Side-chain changes in a nanobody directed at a Comamonadaceae cupin

The surface covered by the nanobody lay across several β-strands and adjoining loops of its target, a quercetin dioxygenase-like cupin family protein from Comamonadaceae. It combined aliphatic side chains with histidines and a few charged groups. The structures and binding effects described here, however plausible, were computed and not measured.

Target sequence: MALPHTASSEIVRIAPLGTALAGAVTSAILKANELEVIRIVVPKGKTLPQHQVPGEITFYCIEGEVELQTERAAQVLAAGDFVHLRGGAAHALTGHTDASLLLTISLCTARDGLPG

Starting nanobody sequence: EVQLVESGGGLVQPGGSLRLSCAASGRTFSINVMAWYRQAPGKGRELVAGISSGGRTEYADSVKGRFTISRDNAKNTLYLQMNSLRPEDTAVYYCAATESEIIEGDFSTEYFYNYWGQGTLVTVSS

Numbering ran sequentially along each chain, without an antibody scheme. Initially, Y111 of the binder's CDR3 loop lay among hydrophobic residues and hydrogen-bonded to target H51 and H91, while binder E101 formed a salt bridge with target K46. Each variant was made from the best design so far, called the template.

The E99→D and G105→Y variant was predicted to engage the target less strongly than the template did. Both CDR3 positions had been peripheral, E99 grazing target P49 and G105 grazing target V25 and T26. The variant could not be placed reliably, and neither change could be singled out.

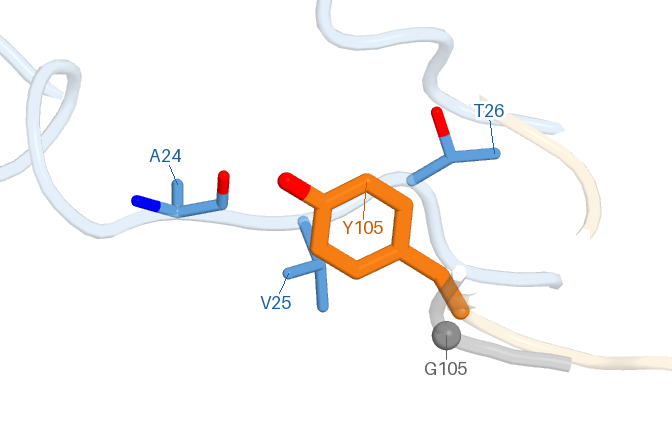
G105→Y laid onto the template's pose near target A24, V25 and T26, with the old side chain gray, the new one orange and target residues blue. In every panel, a dashed line is a polar contact in that particular model; only those that persist from model to model count as bonds in the text.

With V33→I in CDR1 and E58→I in CDR2, the binder was expected to bind more tightly. Neither position touched the target steadily before or after, although the pose shifted and binder N114 stopped packing against target H51. The contacts did not explain the gain. Both changes entered the template.

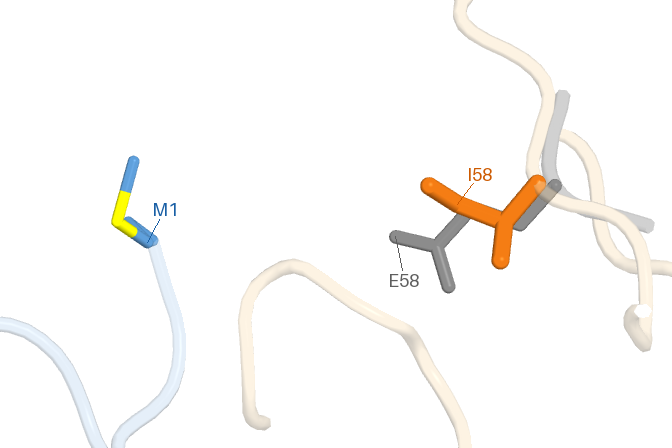
E58→I, shown with target M1.

Following I102→V in CDR3, predicted binding was reduced. Isoleucine had rested against target V42, K46 and L48, whereas valine made no lasting contact. Being one carbon shorter, it may have been unable to fill this largely nonpolar patch.

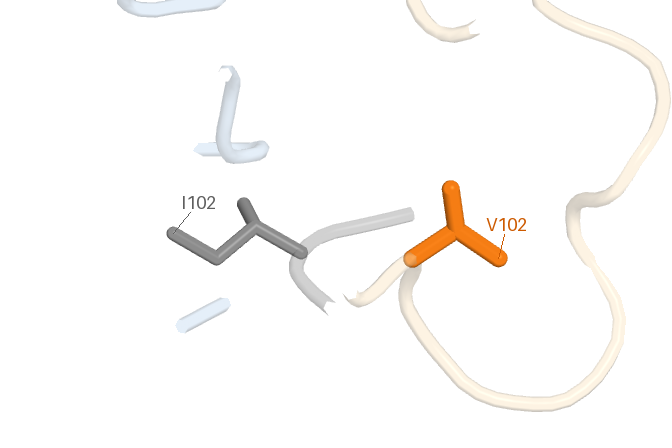
I102→V, with the template laid onto the variant's pose.

After N114→Q in CDR3, the binder likely bound tighter, according to the prediction. Asparagine had only brushed target P49, Q50 and H51; glutamine packed against P49 and H51 and hydrogen-bonded to the Q50 backbone. Its extra methylene probably brought the amide within reach. The pose shifted, binder S100 settled against target P49, and Q114 was carried forward.

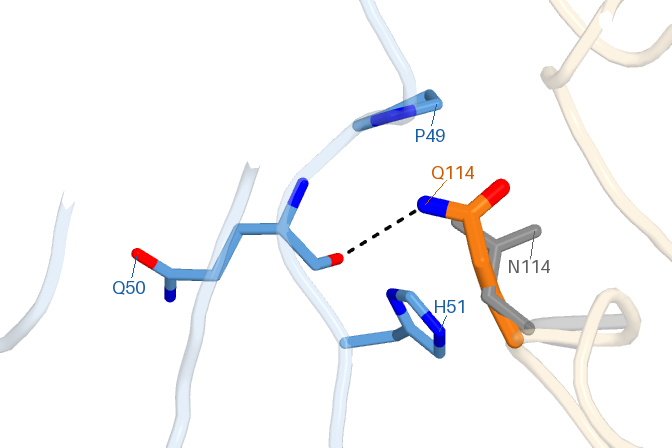
N114→Q beside target P49, Q50 and H51.

The I102→K variant was computed to engage the target far less strongly than the template did. Isoleucine had contacted target V42, K46, T47 and L48, and no dependable pose emerged with lysine. A positive charge was presumably ill suited to a nonpolar patch bordered by the target's own lysine.

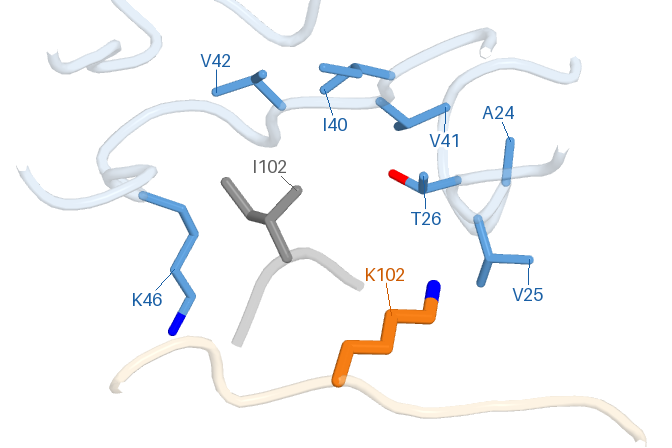
I102→K laid onto the template's pose near target T26, I40, V42 and K46.

With E99→D and E104→Y in CDR3, the binder was expected to bind much less tightly. Position 99 still skimmed target P49, while tyrosine kept the contact of E104 with target T26 but not with S27. The binder also lost its salt bridge to target K46 and some packing by S100 and I102, suggesting a wider disturbance of the loop by either change or both.

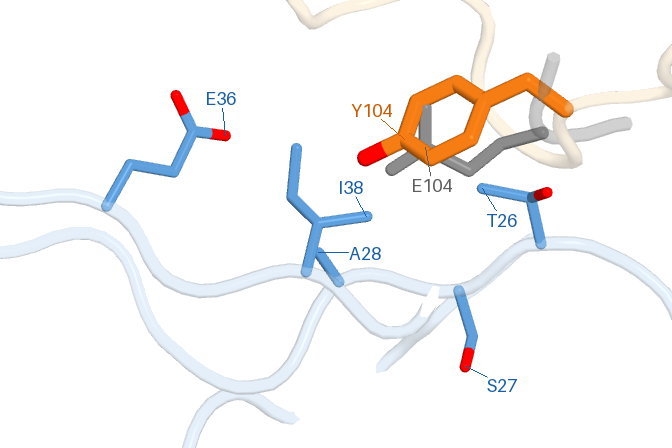
E104→Y with target T26, S27, A28, E36 and I38.

Following S100→Y and I102→M, modelled binding was greatly reduced. Serine had sat against target P49 and isoleucine against the patch around target V42, but the variant had no reliable placement. The bulky ring may have crowded the loop, or flexible methionine may have fitted poorly; the effects were not separable.

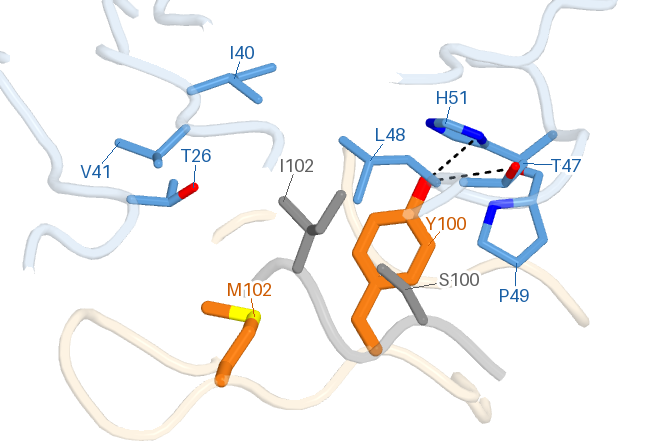
S100→Y and I102→M amid target T26, I40, V41, T47, L48, P49 and H51.

After I102→F and F112→W in CDR3, the binder was predicted to hold far more loosely. F102 touched target P43 in place of V42, and W112 kept target T26, I40 and L48 but lost I38. In the shifted pose, binder Y111 reached target I40, but the E101 salt bridge and packing by binder S100 and E104 were lost. Together, the larger side chains seemed to unseat the loop.

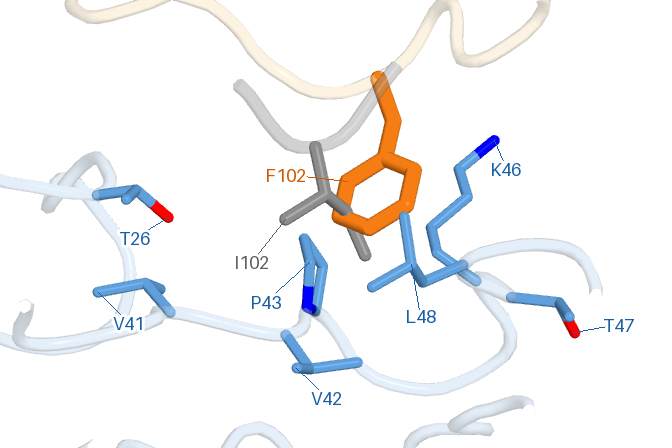
I102→F with target V42, P43, K46, T47 and L48.

The T109→M variant engaged the target far less strongly than the template in the prediction. This CDR3 threonine had lain against target I38, whereas methionine reached target I105. The pose moved, costing the salt bridge and contacts with target P49 and V42, so the longer side chain was probably hard to accommodate.

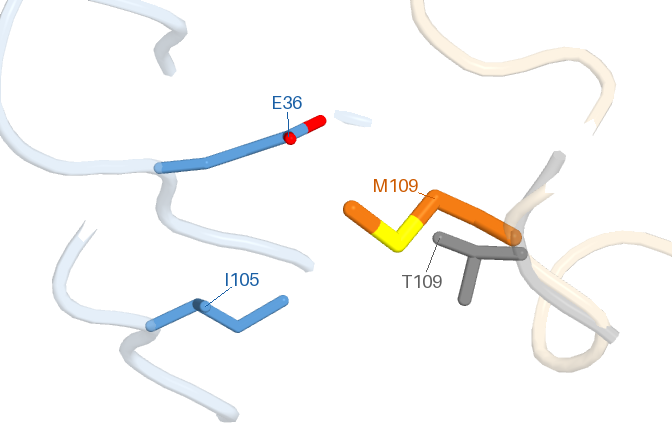
T109→M near target E36 and I105, with the template laid onto the variant's pose.

With E104→P and Q114→N, the binder was expected to bind less tightly. Proline gave up target T26 and S27, and asparagine merely grazed target L48 in a different pose, without glutamine's hydrogen bond. This agreed with the earlier preference for Q114, although proline's rigid backbone may also have contributed.

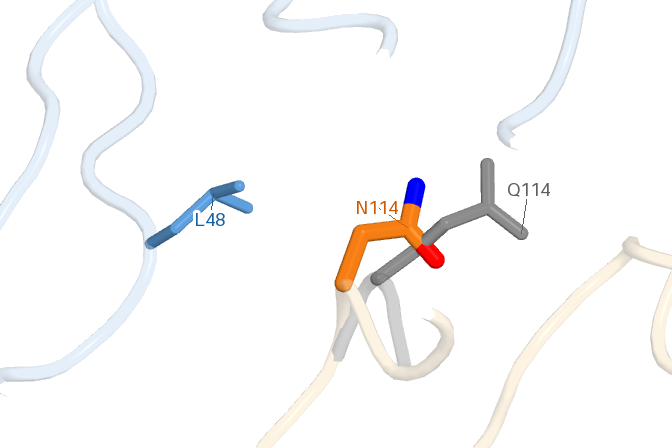
Q114→N near target L48, with the template laid onto the variant's pose.

Following S100→M, computed binding fell sharply. Methionine leaned on target L48 instead of P49, the pose shifted, and the salt bridge broke. Binder I102 also left target V42 and K46, as though the added bulk had displaced this stretch of CDR3.

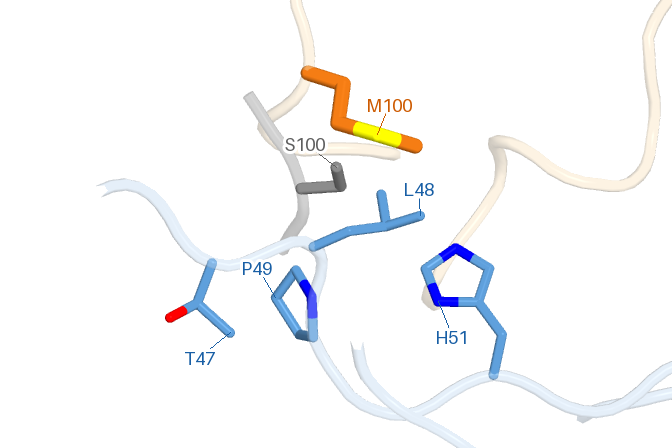
S100→M beside target T47, L48, P49 and H51.

After I103→L and F112→Y, the modelled binder likely bound more loosely. CDR3 position 103 lost its faint contact with target T26, while Y112 hydrogen-bonded to T26 but no longer touched target I38. The pose shifted, adding packing for binder Y111 and removing some for binder S100, I102 and E104. The new hydrogen bond apparently did not offset the pair's costs.

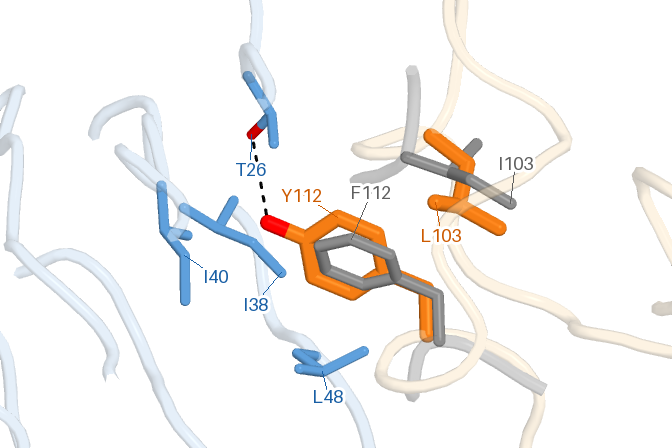
F112→Y and I103→L with target T26, I38, I40 and L48.

The Y111→F variant was predicted to engage the target far less strongly than the template did. Tyrosine had nestled among target L48, H51, V53, L103 and I105, its side chain hydrogen-bonding to target H51 and H91. Phenylalanine yielded no trustworthy pose. Since only the hydroxyl was removed, its bonds to the histidines probably anchored the ring.

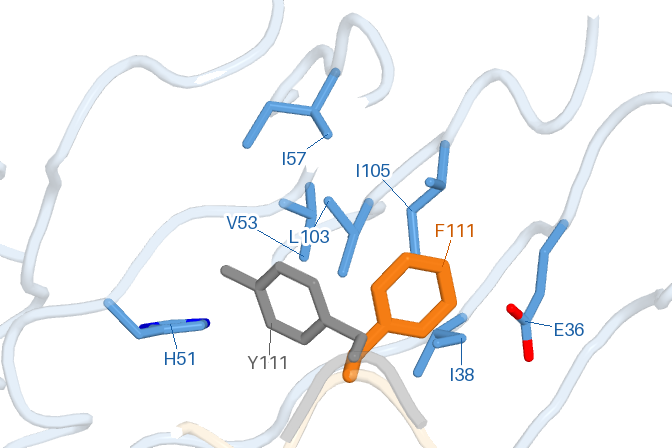
Y111→F laid onto the template's pose near target H51, V53, L103 and I105.

With T109→P, the binder was expected to bind less tightly. Proline preserved the contact with target I38, and binder framework residue R45 gained a backbone hydrogen bond to target K31. However, binder S100 parted from target P49, and I102 from target V42 and K46, perhaps because proline constrained the loop.

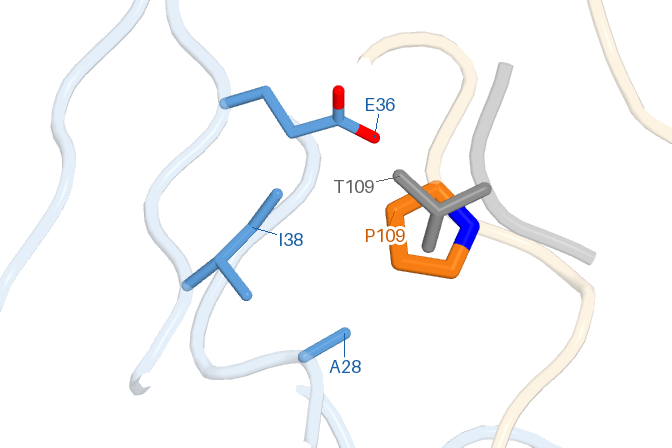
T109→P beside target A28, E36 and I38.

Following S100→V, predicted binding was greatly reduced. Like methionine, valine exchanged target P49 for L48. Binder I102 lost target V42, K46 and T47, although binder Y111 gained target I40. Even a modestly larger, nonpolar residue at position 100 thus appeared to dislodge I102.

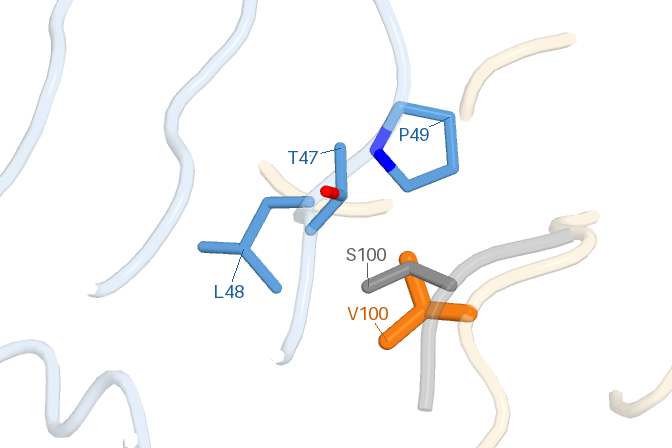
S100→V beside target T47, L48 and P49.

After Y111→K, the binder was computed to hold far more loosely. No convincing pose was found. Lysine offered neither the ring that had packed among the target's hydrophobic residues nor the hydroxyl that had met its histidines, and burying a charge there was probably costly.

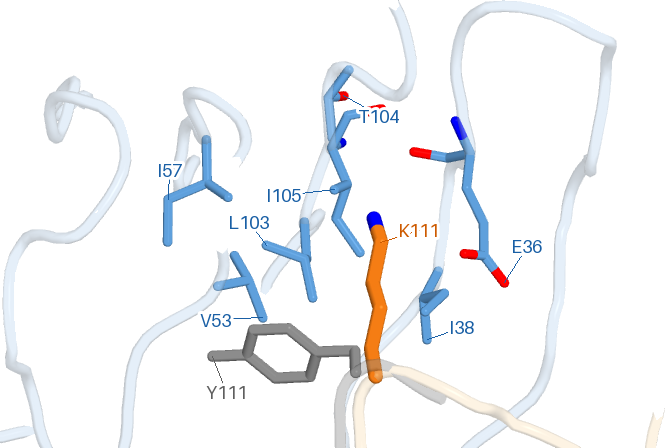
Y111→K laid onto the template's pose near target E36, I38, V53, L103 and I105.

The I102→V and T109→N variant was predicted to engage the target far less strongly than the template did. In a different pose, valine left the patch around target V42 and only brushed target A2, while asparagine traded target I38 for a hydrogen bond to target E36. Valine had already been unfavorable alone, leaving asparagine's share uncertain.

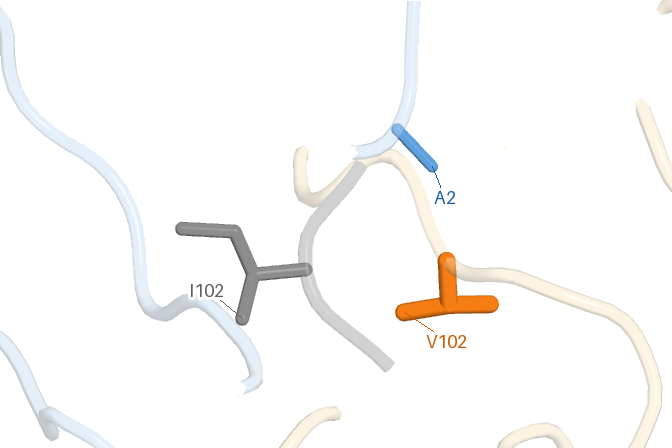
I102→V near target A2, with the template laid onto the variant's pose.

With T109→S, the binder was expected to bind more tightly. Serine exchanged packing against target I38 for a hydrogen bond to target E36, and losing the methyl group may have freed the hydroxyl to face that carboxylate. The gain came despite binder E104 now lying near the similarly charged E36, and the change was kept.

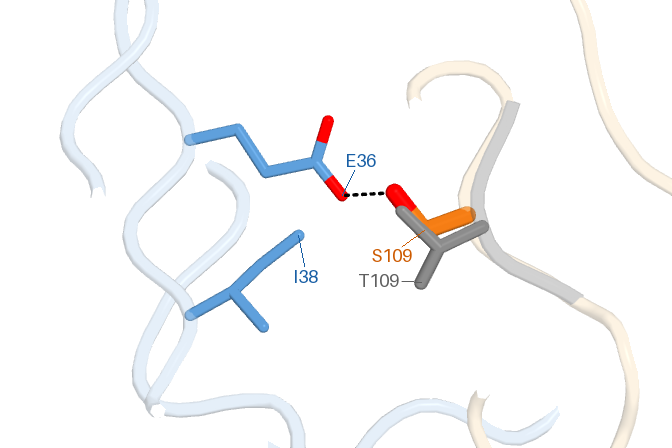
T109→S beside target E36 and I38.

The best design overall combined V33→I, E58→I, T109→S and N114→Q. It was predicted to bind far better than the starting nanobody, although its interface was modelled with only moderate confidence.

Final nanobody sequence: EVQLVESGGGLVQPGGSLRLSCAASGRTFSINIMAWYRQAPGKGRELVAGISSGGRTIYADSVKGRFTISRDNAKNTLYLQMNSLRPEDTAVYYCAATESEIIEGDFSSEYFYQYWGQGTLVTVSS

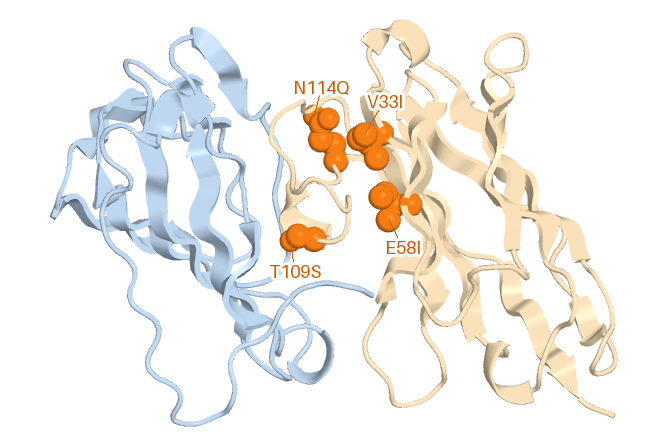
The whole final complex, with the target pale blue, the binder pale orange and the side chains that differ from the start as orange spheres.

The predictions favored an interface carried by CDR3. At its center was tyrosine at binder position 111, with its ring among hydrophobic residues and its hydroxyl at target H51 and H91. Isoleucine suited position 102, against target V42, K46, T47 and L48, beside the salt bridge from binder E101 to K46. Small, polar serine was preferred at 100, against target P49, and at 109, facing target E36. Glutamine was preferred at 114, although only its packing on target P49 persisted in the final model. Binder F112 and E104 covered the region around target T26, but they were changed only in pairs, as were positions 33 and 58, so their individual value remained unresolved.

The predictions disfavored removing the hydroxyl of binder Y111, placing lysine at 102 or 111, shortening I102, enlarging S100, and putting methionine or proline at 109. A new local contact generally did not pay when the rest of the loop lost its hold on the target from V42 to P49.